User: The target is an HTH luxR-type domain-containing protein from Acetobacter.

Target sequence: MTPSVRFPRQAKISCLLTEGLSIKEAALKMGISEGTARQMVKEIFARLEINSQNKLISFVKSVNFIC

Starting nanobody, numbered sequentially: QVQLQESGGGLVQAGGSLRLSCAASERGVILAQRGWFRQGPGKEREFAAAIKLPSGTAYYADSVKGRFTISRDNDKNTVYLQMNSLKPDDTAVYYCAAATTALSYSQLTPANFEYWGQGTQVTVSS

The predicted pose of the binder on its target:
């Protein structure tokens, strides 16, 4: 899989979390395992140099990201 | 898909000021780094300023430090470059750029930025 396919999925899970879904609920909606979803969130945290879901949600809201 | 739009370039007298803006729209990609590069006549494209997101940590090339300020609008996905005390040597095409990875100071090179605006001309007359 190319980076462009992986990045859209990271953006999608970030949007679902911002809507209020848990990681487990987001995984179900995306058709992936909870473990895969948790790894994706860990990778997003590393990319943004953040350490919490609340910081991710705050950031997504601050940039008016197009979900 | 990422689109970056620069604005605010123009002609200004030495000692004057300009504020450049870079509005971003991204879908399917989260950006972690925004920056400004510039290319003067006969020169290579060079780093001017960058800001990490979401932290807001800012970095500057030595040639602009103390004169330029990079900032981010809390209400918009827009990054600004306030350029004060402009000199003729600041004449260049200014490009906004973005990356999906937060970059350290030594990594602030054109090769590490994935997305680019079209450029805006800044001309500083004596």
């Amino acid at each position: 899989m190319t980076p462009s396919v992986r990045f859209p999925r990271q953006a999608k899970i970030s949007c679902l979390l911002t809507e209020g879904l848990s990681i487990k609920e987001a995984a179900l909606k995306m058709g992936i395992s909870e473990g895969t979803a948790r790894q994706m969130v860990k990778e997003i945290f590393a990319r943004l140099e953040i350490n919490s879901q609340n910081k991710l949600i705050s950031f997504v809201k601050s940039v008016n990201f197009i979900c | 898909q990422v689109q970056l739009q620069e604005s605010g370039g123009g002609l200004v007298q030495a000692g004057g000021s300009l504020r450049l803006s870079c509005a971003a729209s991204e879908r399917g990609v989260i950006l972690a780094q925004r920056g400004w590069f510039r290319q003067g006549p006969g020169k290579e494209r060079e780093f001017a300023a960058a800001i990490k997101l979401p932290s807001g940590t800012a970095y500057y090339a030595d040639s602009v430090k103390g004169r330029f300020t990079i900032s981010r609008d809390n209400d918009k996905n827009t990054v600004y470059l306030q350029m004060n005390s402009l000199k003729p040597d600041d004449t260049a095409v200014y490009y906004c750029a973005a990356a999906t990875t937060a970059l350290s100071y030594s990594q602030l090179t054109p090769a590490n930025f994935e997305y680019w605006g079209q450029g805006t001309q800044v001309t500083v007359s004596s």

Advisor: All structures and binding effects here are predicted from modelled interfaces, not measured.

User: The first trial makes L31→K and A32→I in the nanobody's CDR1. Is predicted binding enhanced?

Advisor: No, diminished. Both original residues lie lightly against target L48, with L31 also near target F59 and A32 near target R47. The variant has no reliable pose. Charge or extra bulk may fit poorly beside this largely hydrophobic patch.

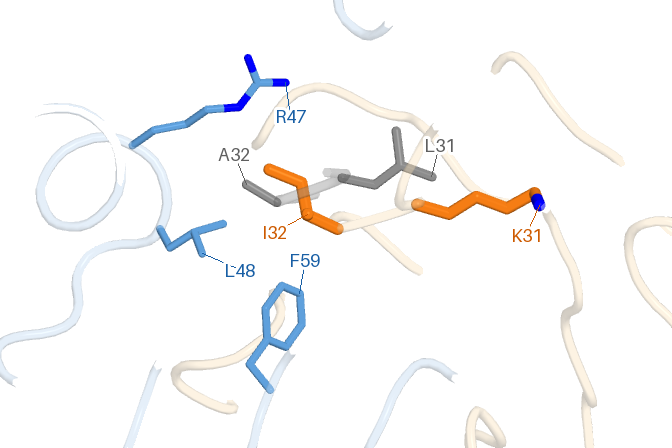
L31→K and A32→I near target R47, L48 and F59, with old side chains gray, new ones orange and target residues blue. In every panel, a dashed line is a polar contact in that particular model; the description keeps to bonds found in a majority of the models.

User: What is the expected affinity change for I30→E in CDR1 with P54→Y in CDR2?

Advisor: A large decrease. I30 nestles among target A11, L48, F59 and F65, and its backbone hydrogen-bonds to target R47. P54 rests on target L48, I50 and F59. The variant finds no convincing placement. Burying a carboxylate among nonpolar side chains is probably costly, though the tyrosine may contribute.

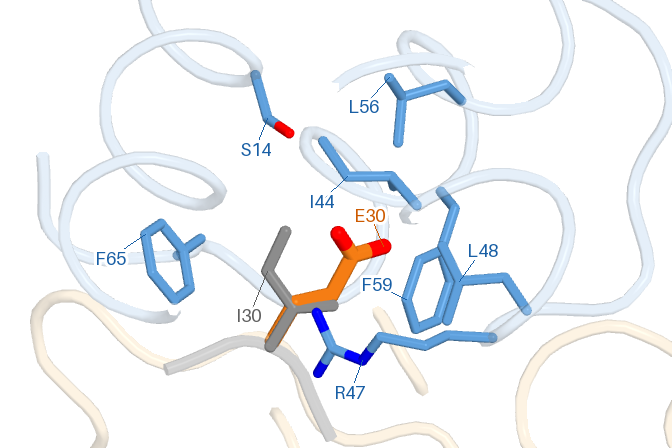
I30→E laid onto the baseline pose, near target L48, F59 and F65.

User: Would R27→T with I30→S, both in CDR1, be predicted to bind less well than the baseline?

Advisor: Yes, much less well. R27 leans on target I66, while I30 fills the hydrophobic pocket. The new contacts are uncertain, but a small, polar serine would likely leave that pocket partly empty.

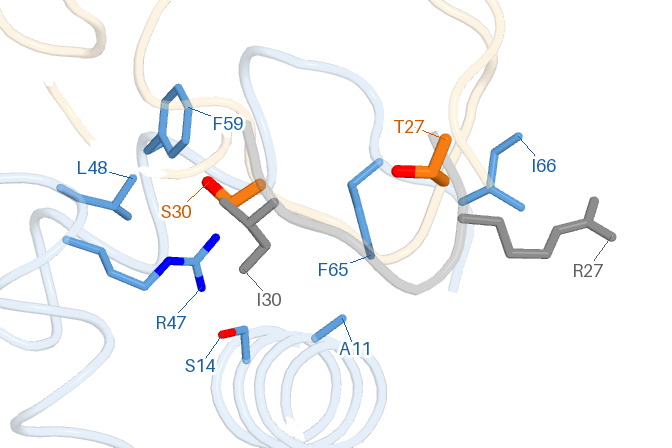
R27→T and I30→S laid onto the baseline pose, near target F59, F65 and I66.

User: Is modelled binding enhanced by R27→I with P54→F?

Advisor: Yes, enhanced, and this becomes the baseline. Position 27 moves from target I66 to F65. F54 keeps target I50 and F59 but trades L48 for K55. Binder V29 and N74 gain packing on target P8 and S62, respectively, while binder R72 loses its hydrogen bond to target S62 and binder N77 leaves target V63. Added nonpolar surface may help, but neither substitution can be credited alone.

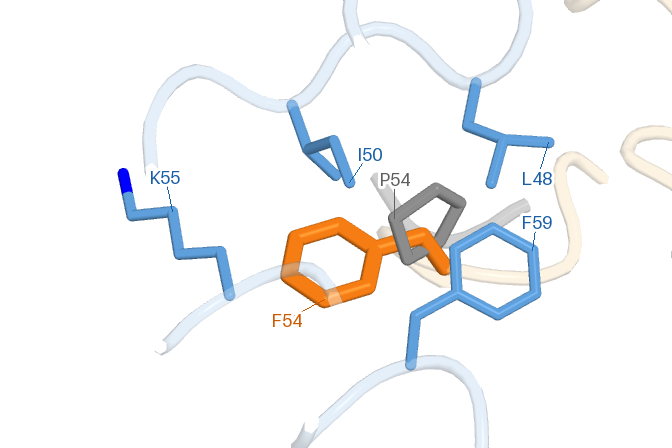
P54→F among target L48, I50, K55 and F59.

User: How is affinity expected to change with E26→D and I30→D in CDR1?

Advisor: It falls sharply. E26 only grazes target F65, whereas I30 is still lodged in its pocket. No dependable pose emerges. Aspartate would give up water there with no obvious charge partner, making position 30 the likelier cause.

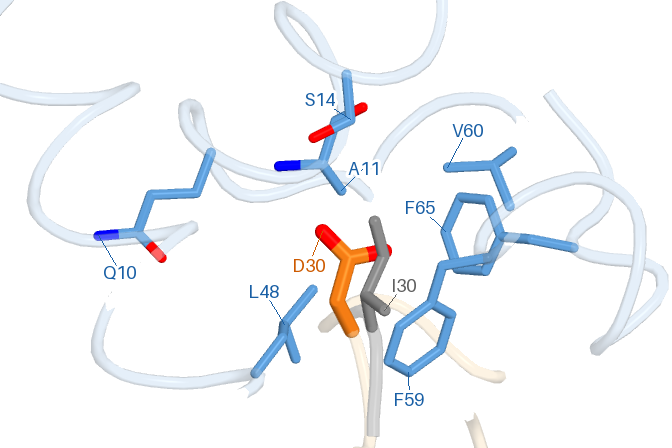
I30→D laid onto the baseline pose, near target A11, L48, F59 and F65.

User: Would K52→S in CDR2 with T100→Q in CDR3 weaken predicted binding?

Advisor: Yes, it would. K52 forms a salt bridge with target E49, and T100 brushes target R47 and L48. The variant's placement is unclear, but serine cannot supply the positive charge, which plausibly explains some of the loss.

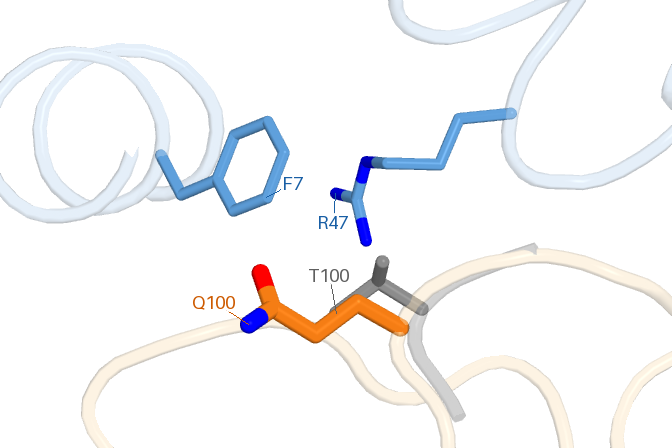
T100→Q near target F7 and R47.

User: Does L31→I with A32→T enhance computed binding?

Advisor: No, it greatly diminishes it. L31 skims target L48 and F59, and A32 now sits against target L48. The model cannot place the variant with confidence. Both replacements branch close to the backbone, so they may crowd the loop or alter its shape.

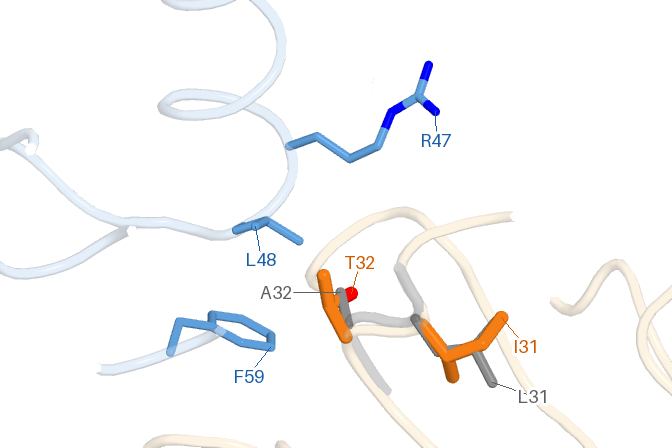
L31→I and A32→T laid onto the baseline pose, near target R47, L48 and F59.

User: What affinity change is expected from I27→A with A32→K?

Advisor: A steep drop. I27 contacts target F65 and A32 contacts target L48, and the variant has no settled pose. Alanine offers less packing surface at 27, while lysine probably needs more room than position 32 allows.

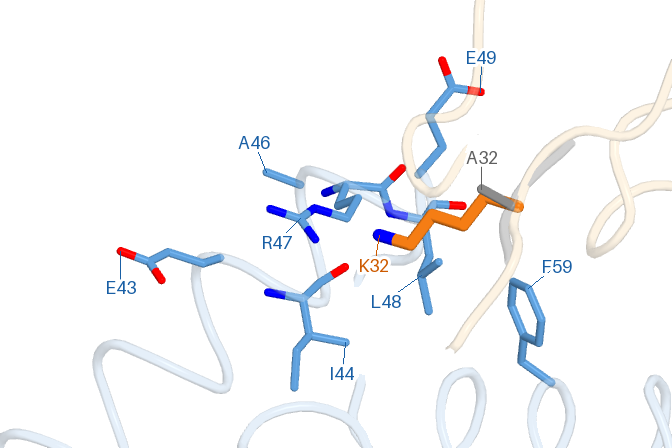
A32→K laid onto the baseline pose, near target R47, L48 and E49.

User: Would L53→I with F54→L in CDR2 bind less well in the model?

Advisor: Yes, far less well. L53 has only glancing contact with target F59 and V63, while F54 lies against target I50, K55 and F59. No trustworthy pose results. Both replacements remain hydrophobic, and the contacts do not explain so large a loss.

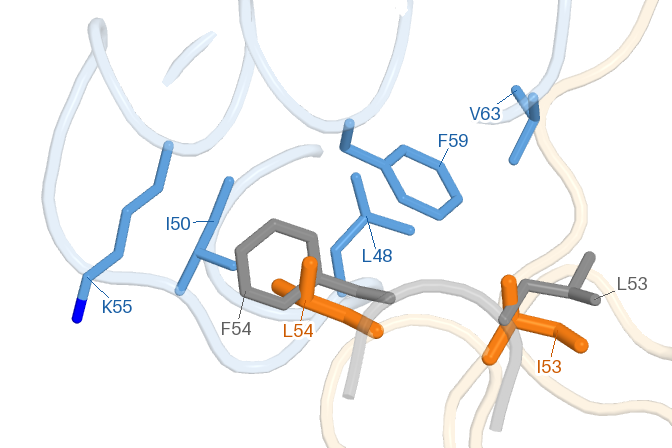
L53→I and F54→L near target I50, K55, F59 and V63.

User: Is predicted binding improved by L31→F with L53→H?

Advisor: No, it is much reduced. Both leucines lie at the edge of target F59, and the variant's position is unresolved. Rigid rings may be hard to accommodate there, even though the original contacts are light.

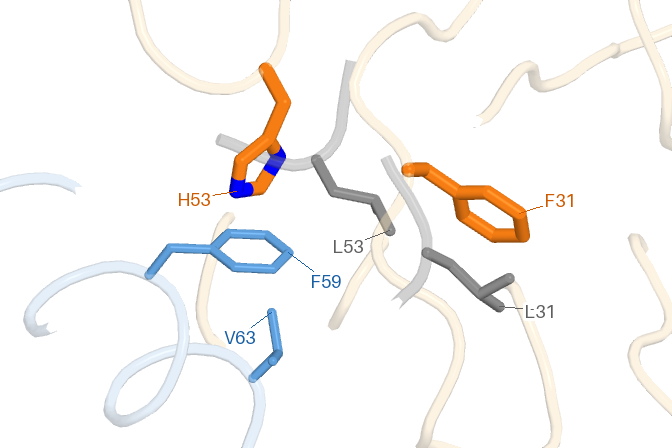
L31→F and L53→H near target F59 and V63.

User: What is the expected effect of L53→F with F54→M?

Advisor: A large loss of affinity. The original pair spans target I50, K55, F59 and V63, and no firm arrangement replaces it. Hydrophobicity alone seems insufficient here. Every change to L53 so far accompanies a loss, hinting that its shape matters.

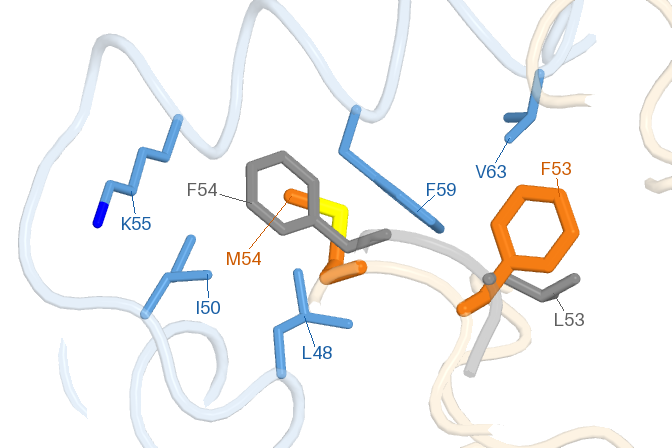
L53→F and F54→M near target I50, K55, F59 and V63.

User: Would A32→F with K52→N be predicted to bind more weakly?

Advisor: Yes, much more weakly, and without a credible pose. Phenylalanine puts a large ring where alanine meets target L48, and neutral asparagine cannot reproduce the salt bridge to target E49. Either could be responsible.

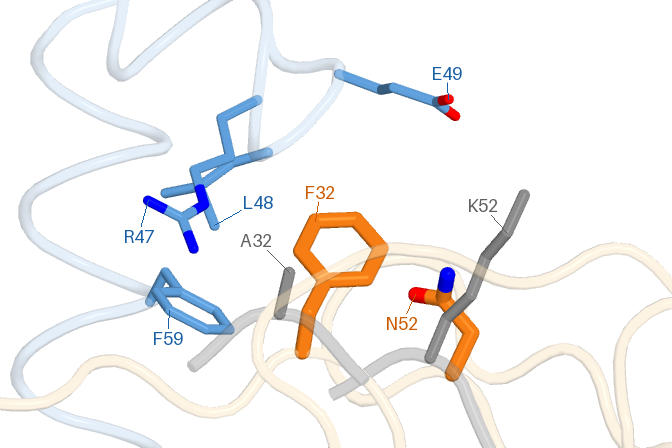
A32→F and K52→N near target L48, E49 and F59.

User: Is modelled binding strengthened by I30→Y with F54→H?

Advisor: No, it is greatly weakened. Both original residues press on target F59 and its neighbours, and the variant's contacts cannot be established. Tyrosine may be too large for the pocket at 30, and histidine too polar beside target I50 and F59.

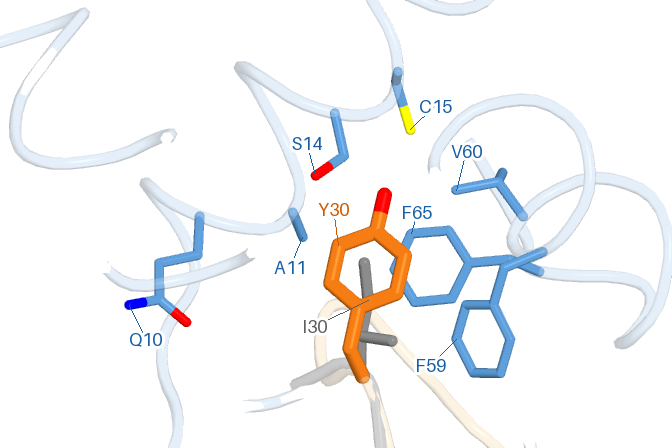
I30→Y near target A11, S14, F59 and F65.

User: What is the expected affinity change for I27→R with E114→L in CDR3?

Advisor: An increase, so both substitutions enter the baseline. The restored arginine returns from target F65 to I66, and binder V29 loses its contact with target P8. Neither glutamate nor leucine at 114 touches the target consistently, so the contacts leave the gain unexplained. The reversal does suggest that isoleucine at 27 is dispensable.

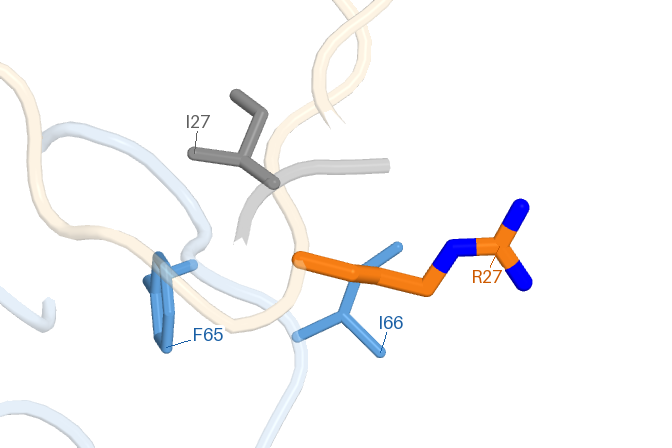
I27→R near target F65 and I66.

User: Would G28→S in CDR1 with F54→V lower predicted binding?

Advisor: No, it would bind better, and this becomes the baseline. Serine, like glycine, only skirts target F7, P8, A11 and F65. V54 keeps target I50 and F59 and regains L48 in place of K55, while binder A32 loses its packing on target L48. Compact valine may fit this patch more snugly, or serine may steady the loop; the trial cannot separate the two.

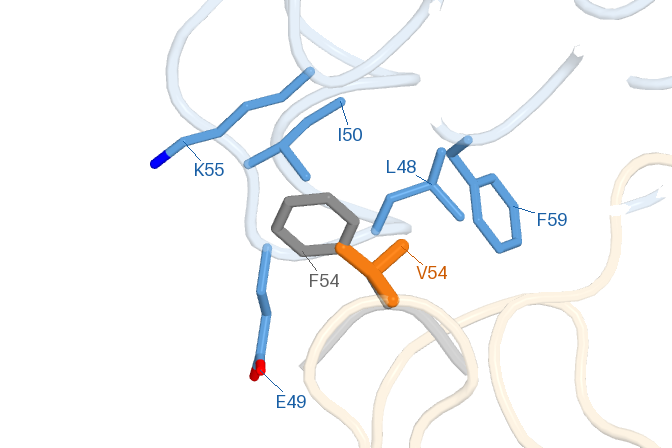
F54→V among target L48, I50, K55 and F59.

User: Is computed binding enhanced by S28→N with V54→I?

Advisor: No, diminished. N28 makes firmer contact with target P8, and I54 meets the same target L48, I50 and F59 as valine. However, binder I30 loses contact with target A11. The larger side chains may ease I30 partly out of its pocket.

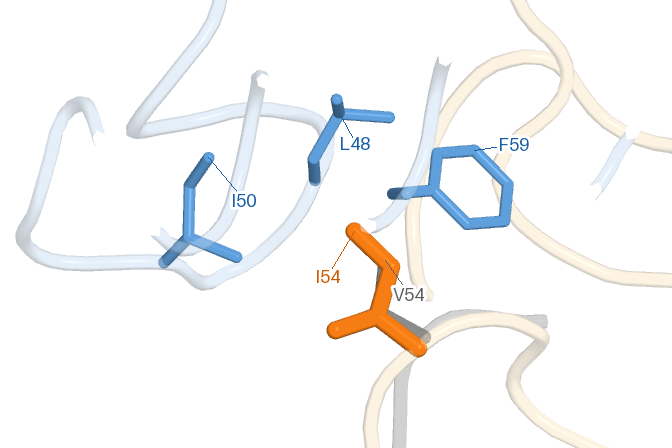
V54→I against target L48, I50 and F59.

User: What affinity change is expected for R27→Y with V54→L?

Advisor: A decrease. R27 by now only brushes target F65 and I66, whereas Y27 rests on F65. Binder V29 and L114 also gain contacts, with target P8 and F7 respectively. L54 keeps target I50 and F59 but loses L48. That loss may matter, though F54 tolerates it, so the explanation is incomplete.

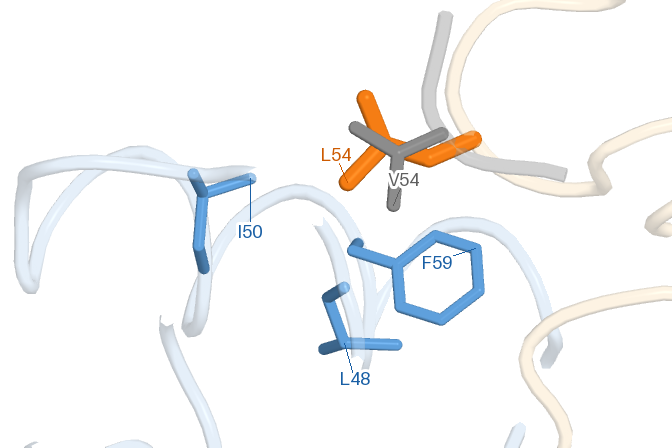
V54→L near target L48, I50 and F59.

User: Would I30→Q with L114→F be predicted to bind less well than the baseline?

Advisor: Yes, far less well. I30 holds its hydrophobic pocket and its backbone hydrogen bond to target R47, while L114 only just reaches target F7. The variant has no reliable pose. A polar amide in that pocket is the likelier problem, although the phenylalanine is not tested alone.

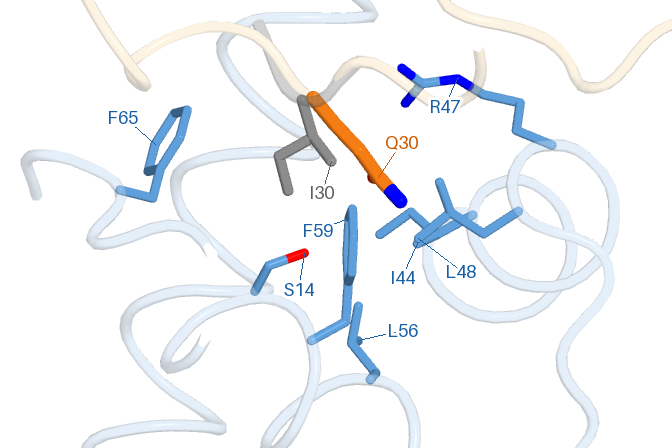
I30→Q laid onto the baseline pose, near target R47, L48, F59 and F65.

User: Which design is best overall, and what does this target want from a binder?

Advisor: The best carries G28→S, P54→V and E114→L relative to the start. It is predicted to bind far better, with moderate confidence in the interface.

Final sequence: QVQLQESGGGLVQAGGSLRLSCAASERSVILAQRGWFRQGPGKEREFAAAIKLVSGTAYYADSVKGRFTISRDNDKNTVYLQMNSLKPDDTAVYYCAAATTALSYSQLTPANFLYWGQGTQVTVSS

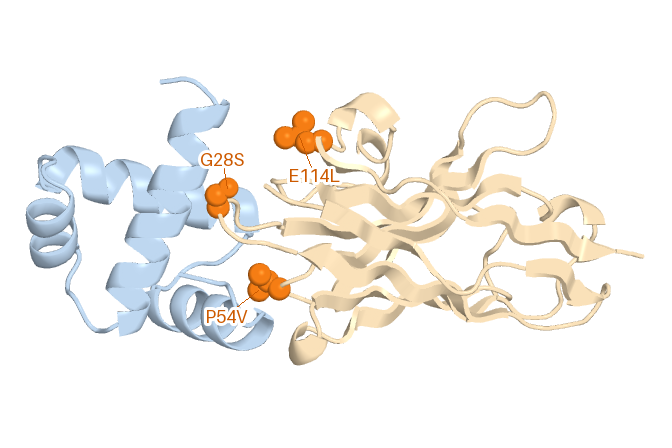
The final complex, with the target pale blue, the binder pale orange and side chains that differ from the start as orange spheres.

The predictions favor hydrophobic side chains fitted around target L48 and F59. Binder position 30 suits isoleucine, which also reaches target A11 and F65; every acidic, polar or aromatic replacement accompanies a large predicted loss. Position 54 needs a nonpolar residue against target I50 and F59, with valine in the best design and phenylalanine also workable.

They also favor keeping binder K52 for its salt bridge to target E49. Backbone hydrogen bonds from binder I30, T100 and A102 to target R47, and from framework D75 to target S62 and N64, further support the modelled interface. Position 27 accepts arginine or isoleucine.

The predictions argue against enlarging binder A32, removing the charge at 52, or replacing I30, L31 or L53. Because every trial pairs two substitutions, these preferences are inferred from patterns rather than isolated effects.